# Sequence changes in a helical minibinder against a DUF6876 domain-containing protein

The target is a DUF6876 domain-containing protein from *Chryseobacterium* sp.; the sequence shown may be one domain of it. The binder is an 84-residue helical minibinder.

Target sequence: MKNPGISANEFYNHLSGTEQYYTYFFGFVFTDGVKIIAEEEQCFWLIDCIVSYQLSEKFRQEEFQVWKLERVKETQFRLTATDGNNKVLATQDIPFSDFFFNEFTIWKEGNVLLLPIEH

Starting binder sequence: MKEEEERARELLYIPLLLFFRQSIKFKNEEEALKAQKDAEDIFDESFDNGKMSPEDKKLAEKLYRRVQRRFDKAKKHFEEEEEQ

Backbone model:
């Protein structure tokens, strides 16, 4: 049942593997799961945002990154990137998004954007 | 030259992507309108310079449309907040 009280990852927990990779800017690719959620939830802007950070050497050096989108209040969100440990790489306030769920996590591993469950 | 470096060079829309990332920070209709105009100007000046493959042109155009849709949604949201 679609409910904003769960994460997008939890709602789409059946997207546990990928059959193909889709080419994007700067040599990045994304999985079936990422593509499906981005299309269904109209959140490709999040993919664009994640890729835009990779233009910086600071982020390009980080082989593994955890990107977590979290609702703060109503239409206000916060996007946080970590290295998978306790190191915060970025925090981006997002004053407005119509994203349905309260939370959505995407991993960057090398040049691949994927869902944690697709790892 | 590596394919990755050559592709990055061919995708000379780095300013548009960086501008997009900054534009998700805008907090009112006035900032959204200015950001939208700036993105349009950058796209018009940069997009059709004759150096992009057809595939890269398609990707850049999709990005531009997503950016415009996000600006439109944000402008409408902030307009509605003011009107109550």
């Amino acid at each position: 049942m679609k409910n904003p009280g769960i994460s997008a990852n939890e709602f789409y927990n059946h997207l546990s593997g990928t059959e193909q990779y889709y080419t994007y800017f700067f040599g990045f690719v994304f999985t079936d799961g990422v593509k499906i959620i981005a299309e269904e939830e109209q959140c490709f802007w999040l993919i664009d945002c994640i890729v835009s950070y990779q233009l910086s050497e600071k982020f390009r050096q980080e082989e593994f990154q955890v990107w977590k989108l979290e609702r703060v209040k109503e239409t206000q969100f916060r996007l946080t990137a970590t290295d998978g440990n306790n190191k915060v790489l970025a925090t981006q306030d997002i004053p407005f998004s119509d994203f349905f769920f309260n939370e959505f996590t995407i991993w960057k591993e090398g040049n691949v954007l994927l869902l944690p469950i697709e790892h | 030259m590596k394919e990755e470096e050559e592709r990055a060079r061919e995708l000379l829309y780095i300013p548009l992507l960086l501008f997009f990332r900054q534009s998700i920070k805008f907090k009112n209709e006035e900032e959204a309108l200015k950001a939208q105009k700036d993105a349009e100007d950058i796209f018009d000046e940069s997009f059709d310079n004759g150096k992009m493959s057809p595939e890269d042109k398609k990707l850049a155009e999709k990005l531009y449309r997503r950016v415009q849709r996000r600006f439109d949604k944000a402008k409408k949201h902030f307009e509605e907040e003011e009107e109550q």

Structures and binding effects alike were computed with a predictive model, not measured, so whether any design really binds is unknown.

## The site and the starting interface

The target site combines a helix running from Phe44 to Leu55, two strand segments (Thr23 to Phe25 and Gln92 to Ile94) and nearby loops that include Phe26, Thr75, Phe96 and Asp98. It is largely greasy and aromatic, with acidic Asp48 and Asp98 among the nonpolar residues.

The starting binder was modelled to cover it with helices 1 and 3. From helix 1, Ile14, Leu17, Leu18, Phe20, Arg21 and Ile24 faced the target helix, Phe26 and the Gln92–Ile94 strand. From helix 3, Leu59 and Leu63 met target Phe25, Arg66 formed a salt bridge with target Asp48, and Lys73 formed another with target Asp98. Ala74 and His77 lay against target Phe96.

Each step below was compared with the current lead, meaning the best design up to that point.

## p.Arg21Ile

This helix 1 swap was predicted to destabilize the complex, and the current lead was kept. Arg21 had touched target Ser52 and Tyr53; Ile21 reached only Ser52. Elsewhere, binder Leu63 lost its contact with target Asp48. Isoleucine is shorter than arginine and cannot hydrogen-bond through its side chain, which may suit this partly polar patch poorly.

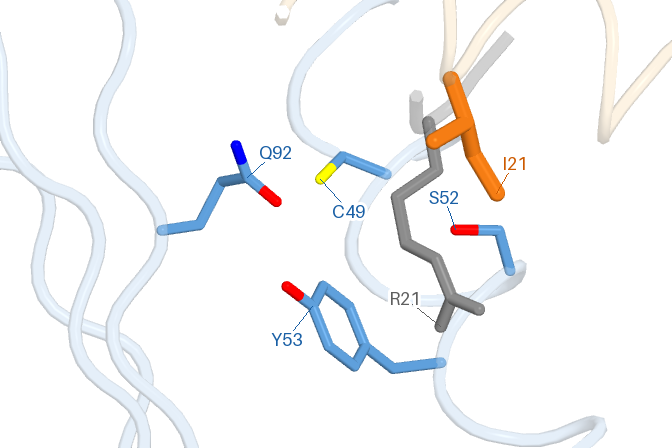
Close-up of p.Arg21Ile with the old side chain in gray, the new one in orange and target residues Cys49, Ser52, Tyr53 and Gln92 in blue. Dashes in these pictures mark polar contacts in a single prediction; the text counts only contacts that most of the models share.

## p.Glu4Asp

This swap near the start of helix 1 was expected to make essentially no difference, and it was not carried forward. Neither Glu4 nor Asp4 had a steady contact with the target. Both are acidic and differ only slightly in length, so a neutral result fits a position away from the interface.

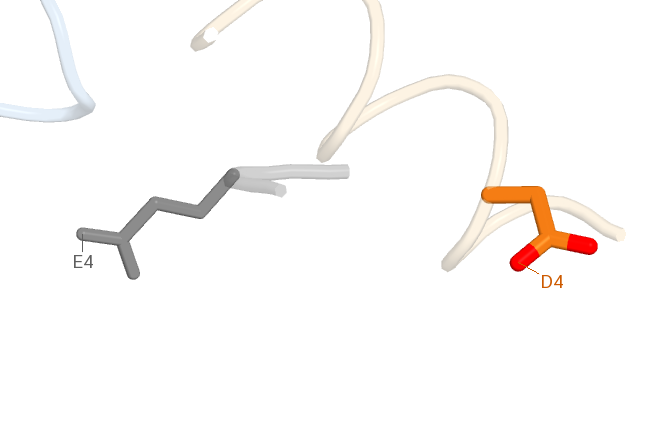
Close-up of p.Glu4Asp, with the old binder laid onto the new pose and no target residue close enough to be drawn.

## p.Phe26Ala and p.Asp44Arg

Together, these swaps were expected to hurt binding, so the current lead stood. Phe26 of the binder, in a loop, had only grazed target Pro95, and Asp44 in helix 2 had no steady contact. The model could not place the variant reliably. With so little contact at either position beforehand, the interface does not explain the loss, nor does it show which swap mattered.

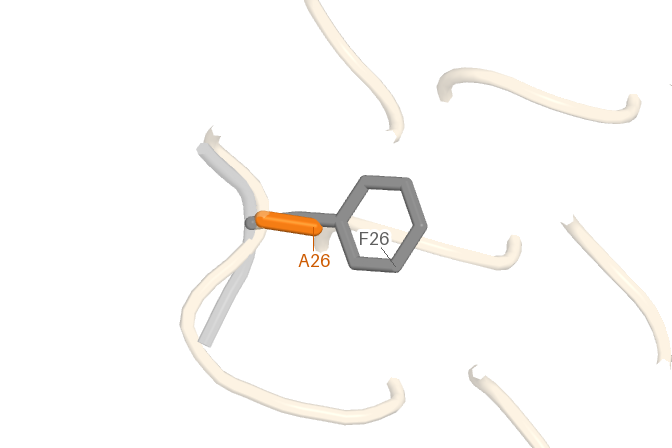
Close-up of p.Phe26Ala, with no target residue close enough to be drawn.

## p.Leu18Gln, p.Phe20Tyr, p.Ile24Tyr and p.Arg66Thr

This four-part step was predicted to destabilize the complex strongly, and none of it was kept. In the current lead, Leu18 lay against target Leu55, Phe20 against Trp45 and Asp48, and Ile24 against Gln92 and Ile94. Arg66 touched target Phe44, hydrogen-bonded to Tyr24 and paired with Asp48. No dependable pose emerged for the variant. Threonine carries no charge to pair with Asp48, which may have contributed, but the four effects cannot be separated.

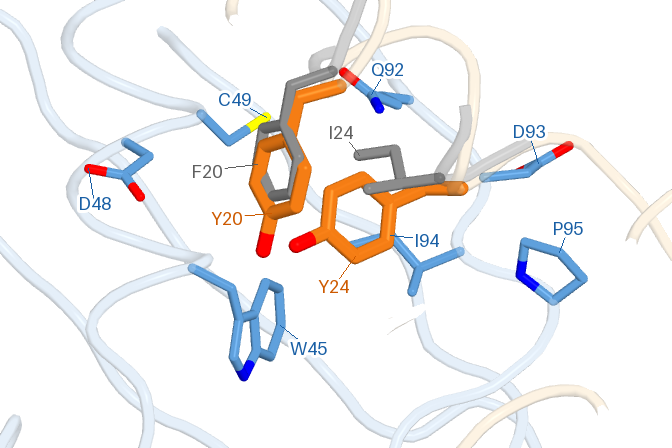
Close-up of p.Ile24Tyr and p.Phe20Tyr beside target residues Trp45, Asp48, Cys49, Gln92, Asp93, Ile94 and Pro95.

## p.Ala74Gln and p.His77Leu

A large loss was predicted for this helix 3 pair, and the current lead stayed in place. Ala74 had rested against target Phe96, while His77 touched both Phe96 and Thr75. The variant's binding pose was too uncertain to show what replaced those contacts. Losing the aromatic ring of histidine beside Phe96 is one possible factor, though the larger, polar Gln74 arrived at the same time.

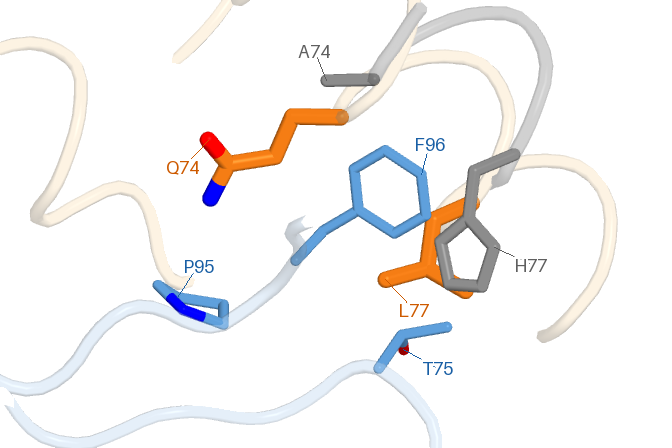
Close-up of p.His77Leu and p.Ala74Gln near target residues Thr75, Pro95 and Phe96.

## p.Phe20Lys, p.Leu59Asn, p.Leu63Phe and p.His77Met

These swaps, spread over both binding helices, were expected to hurt binding severely and were dropped. Phe20 had covered target Trp45 and Asp48, Leu59 had met Tyr24 and Phe25, Leu63 had met Phe25 and Asp48, and His77 had touched Thr75 and Phe96. The model again gave no trustworthy placement. Lys20 and Asn59 put polar groups where nonpolar side chains had met aromatic ones, a plausible but unisolated cause.

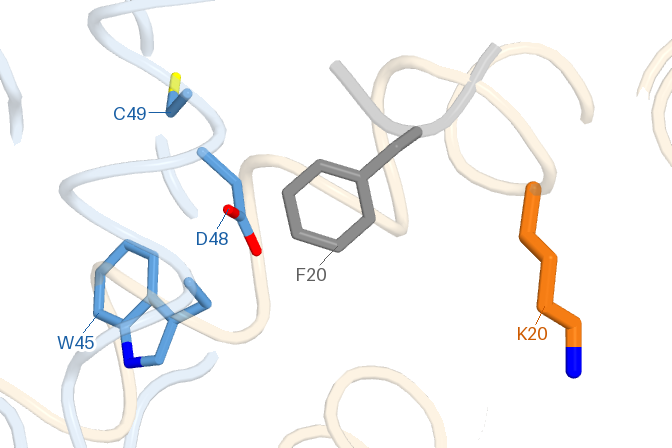
Close-up of p.Phe20Lys, laid onto the earlier design's pose, near target residues Trp45, Asp48 and Cys49.

## p.Ala74Gly and p.His77Ile

This pair was predicted to destabilize the complex strongly, leaving the current lead unchanged. The starting contacts were those of Ala74 with target Phe96 and of His77 with Thr75 and Phe96; no reliable new ones could be read. Glycine removes the alanine methyl group and loosens a helix, while isoleucine removes the histidine ring. Either could matter, and the step does not distinguish them.

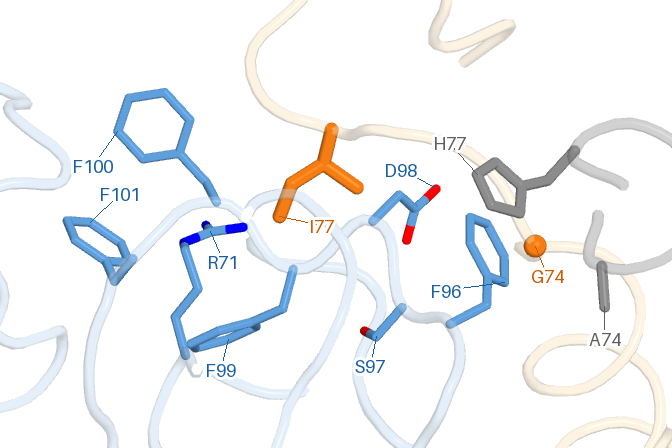
Close-up of p.His77Ile and p.Ala74Gly, laid onto the earlier design's pose, with target residues including Thr-adjacent Arg71, Phe96, Asp98 and Phe99.

## p.Leu17Lys and p.Phe20Leu

The combined effect was predicted to be neutral, and the pair was not carried forward. Leu17 had touched target Phe26 and Ser52, whereas Lys17 lay along Leu55. Leu20 kept the contact with target Asp48 that Phe20 had made, but not the one with Trp45. Since leucine is still nonpolar, it may preserve much of phenylalanine's role, although an opposing effect from Lys17 cannot be excluded.

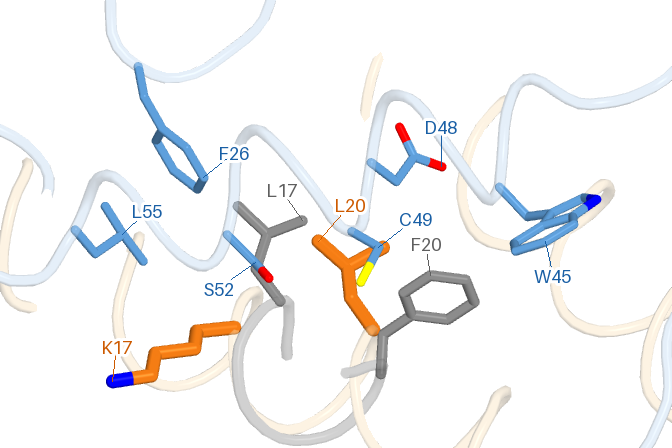
Close-up of p.Leu17Lys and p.Phe20Leu among target residues Phe26, Trp45, Asp48, Cys49, Ser52 and Leu55.

## p.Tyr13Ala

This single swap was predicted to stabilize the complex, and it became the current lead. Tyr13 in helix 1 had no steady target contact; Ala13 rested against target Phe25, and binder Leu17 gained Asp48. There were costs too: Leu63 lost Phe25, Arg66 lost its hydrogen bond to Tyr24, and Arg70 lost Trp45. A likely reading is that the smaller side chain allowed a better overall fit, even though the contact list did not simply grow.

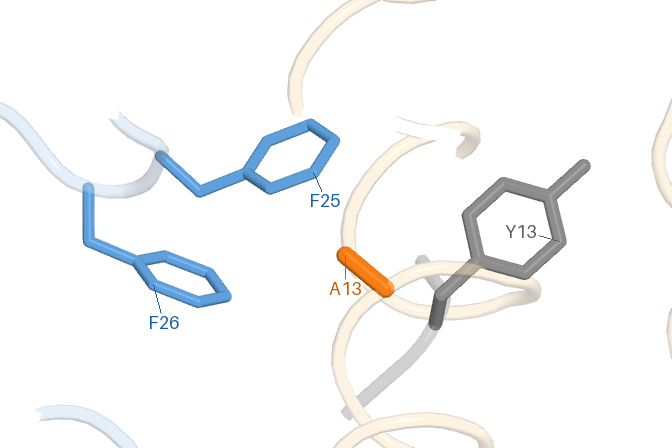
Close-up of p.Tyr13Ala beside target residues Phe25 and Phe26.

## p.Phe20Pro

Placed in the new lead, this swap was expected to hurt binding badly and was rejected. Phe20 was touching target Trp45, Asp48 and Cys49, and no confident arrangement was found with Pro20. Proline disfavors the interior of a helix because its backbone nitrogen has no hydrogen to donate. Disruption of helix 1 is therefore a reasonable explanation.

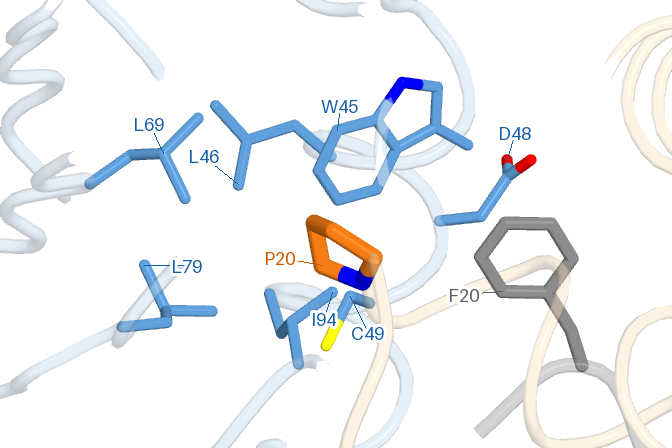
Close-up of p.Phe20Pro, laid onto the earlier design's pose, with target residues including Trp45, Asp48, Cys49 and Ile94.

## p.Phe20Leu, p.Ile24Leu, p.Gly50Ala and p.Arg70Glu

Together, these four swaps were predicted to stabilize the complex by a large margin, and all became part of the current lead. Leu20 retained Phe20's contacts with target Trp45, Asp48 and Cys49. At position 24, leucine kept Ile94, gave up Gln92 and added Trp45 and Cys49. Glu70 lay against target Trp45, replacing Arg70's hydrogen bond to the backbone of Phe96. Position 50, in a loop, had no steady contact before or after.

Binder Arg21 also gained Cys49, while Lys73 lost contacts with Gln42 and Phe96, and His77 lost Thr75. Better nonpolar coverage around Trp45 may have outweighed these losses, but no single swap can be credited.

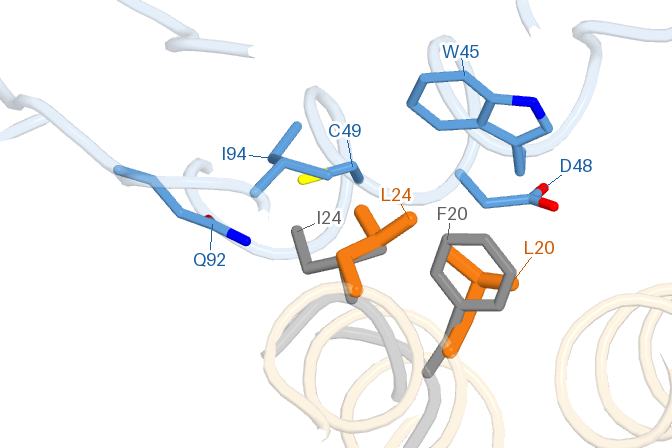
Close-up of p.Ile24Leu and p.Phe20Leu against target residues Trp45, Asp48, Cys49, Gln92 and Ile94.

## p.Leu59Met

This one-residue swap in helix 3 was predicted to destabilize the complex strongly, so Leu59 was retained. The contacts do not explain why. Leu59 touched target Phe25, and Met59 touched both Phe25 and Tyr24, while Arg66 gained a hydrogen bond to Tyr24. Methionine's more flexible side chain may carry a cost that a contact list does not reveal.

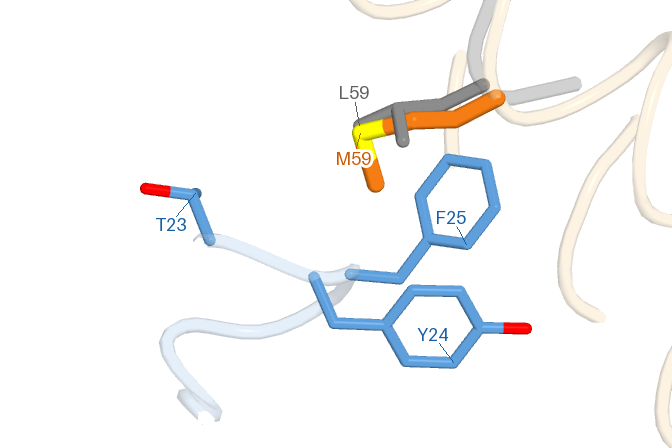
Close-up of p.Leu59Met near target residues Thr23, Tyr24 and Phe25.

## p.Leu59Phe, p.Leu63Trp, p.Arg66Met and p.Ala74Met

This helix 3 combination was expected to hurt binding severely, and the current lead was kept. Phe59 still met target Phe25, Trp63 kept Phe25 and Asp48 while adding a hydrogen bond to Asp48, and Met74 rested on Phe96. Met66, however, only skimmed Phe44, Trp45 and Asp48.

Further contacts appeared at Leu18, Lys27 and the backbone of Arg21, while Arg9 lost Phe25 and Leu20 lost Cys49. Uncharged methionine cannot replace Arg66's salt bridge with Asp48, a plausible part of the loss that was not tested alone.

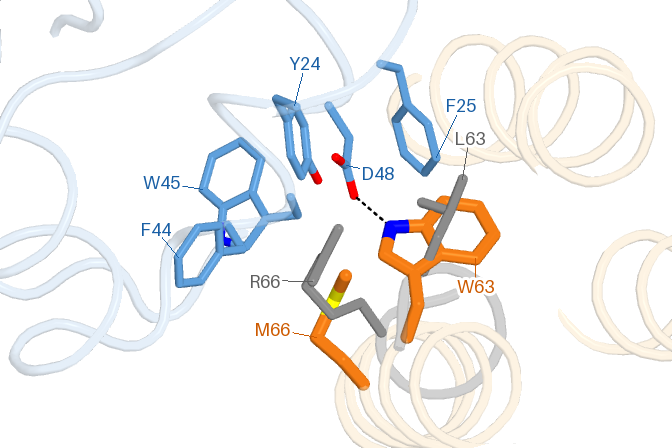
Close-up of p.Leu63Trp and p.Arg66Met with target residues Tyr24, Phe25, Phe44, Trp45 and Asp48.

## p.Glu10Phe and p.Arg66Pro

This pair was predicted to destabilize the complex strongly and was discarded. Glu10 had only brushed target Phe26, whereas Arg66 touched Phe44 and paired with Asp48. The variant had no dependable pose. Proline both removes the positive charge and disfavors a helix, so Pro66 is a likely contributor, with Phe10 remaining a possible one.

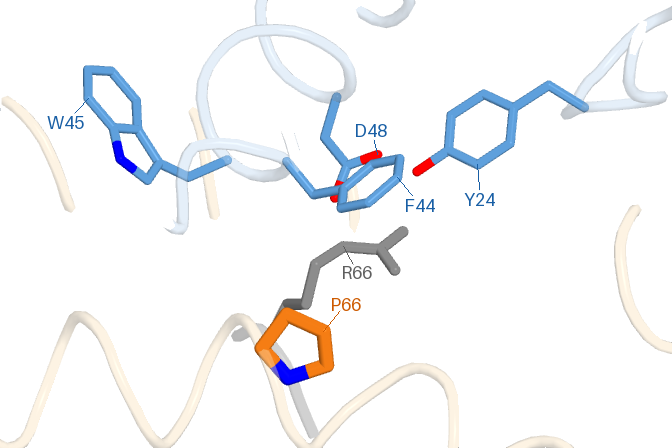
Close-up of p.Arg66Pro near target residues Tyr24, Phe44, Trp45 and Asp48.

## p.Leu63Ile

Despite its modest chemistry, this swap was expected to hurt binding badly, and Leu63 stayed. Ile63 kept target Phe25 but lost Asp48. Leu20 lost Cys49 and Leu24 lost Ile94, while Leu18 gained Leu55, Arg21 gained a backbone hydrogen bond to Gln92, and Arg66 gained one to Tyr24. Isoleucine branches closer to the backbone than leucine, which may spoil the fit, though the mixed contacts do not account for so large a loss.

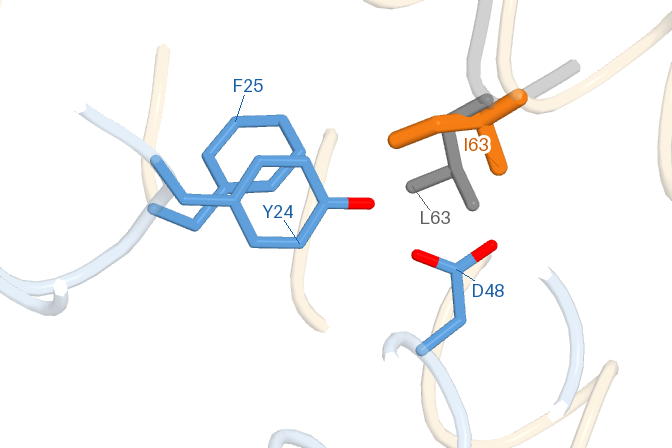
Close-up of p.Leu63Ile beside target residues Tyr24, Phe25 and Asp48.

## p.Arg21Gln and p.Phe26Ala

This pair was predicted to stabilize the complex, and both swaps entered the current lead. Arg21 had touched target Cys49 and Tyr53; Gln21 instead hydrogen-bonded to Ser52 and Gln92. Ala26 grazed target Pro95 just as Phe26 had. Binder Asp56 gained Phe25, while Leu24 lost Ile94. The new polar contacts offer a plausible reason for the gain, but the share due to Ala26 is unknown.

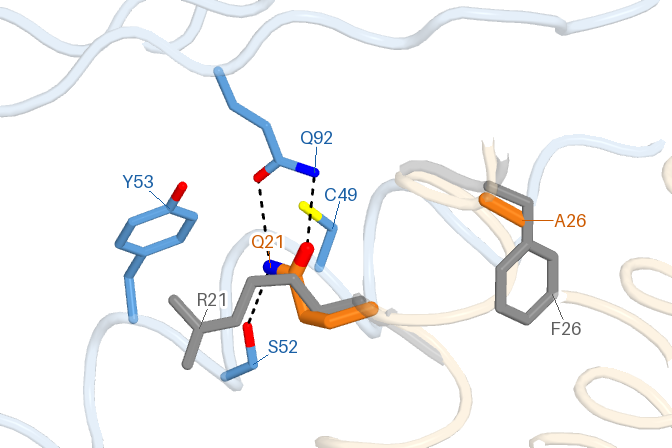
Close-up of p.Arg21Gln and p.Phe26Ala with target residues Cys49, Ser52, Tyr53 and Gln92.

## The final design

The last lead was the best design overall, with a large predicted improvement over the start and a confidently modelled interface. It combines p.Tyr13Ala, p.Phe20Leu, p.Arg21Gln, p.Ile24Leu, p.Phe26Ala, p.Gly50Ala and p.Arg70Glu.

Final binder sequence: MKEEEERARELLAIPLLLFLQQSLKAKNEEEALKAQKDAEDIFDESFDNAKMSPEDKKLAEKLYRRVQREFDKAKKHFEEEEEQ

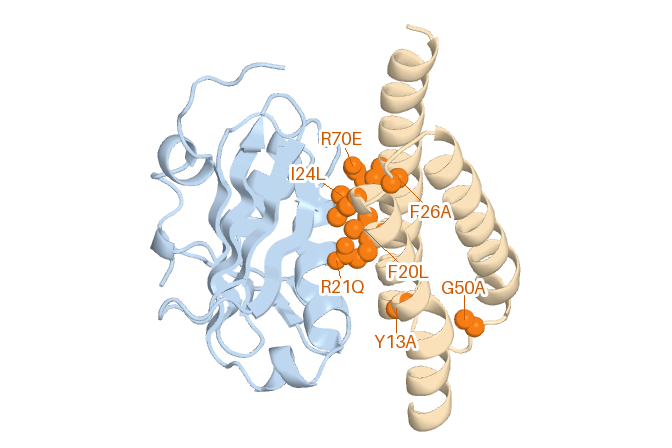
The whole final complex, with the target in pale blue, the binder in pale orange and the side chains that differ from the start as orange spheres.

## What this target wants from a binder

The predictions favor a two-helix surface that is mostly nonpolar, with polar groups at a few matched points. On helix 1, Ile14, Leu17, Leu20 and Leu24 cover target Phe26, Trp45, Cys49 and Leu55. Leucine at 20 and 24 belonged to a strongly favored combination, while proline at 20 is best avoided. Small Ala13 is favored over tyrosine. At position 21, glutamine looks suitable beside target Ser52 and Gln92, with its benefit still tied to Ala26; isoleucine does not.

On helix 3, Leu59 and Leu63 deserve particular care: even the single swaps to methionine and isoleucine, respectively, were predicted to be very costly. Arg66 is best kept for its charge pairing with target Asp48. Threonine, methionine and proline there all appeared in strongly disfavored combinations, though never alone. Lys73 offers a similar match to target Asp98 but was never varied.

Ala74 and His77 are also prudent to keep near target Phe96, since every combination that altered either was strongly disfavored, without showing which residue mattered more. Positions without target contact, such as 4, offer little to gain by conservative change. Finally, more contacts did not always mean a better prediction, so fit across the whole interface matters as much as any single new touch.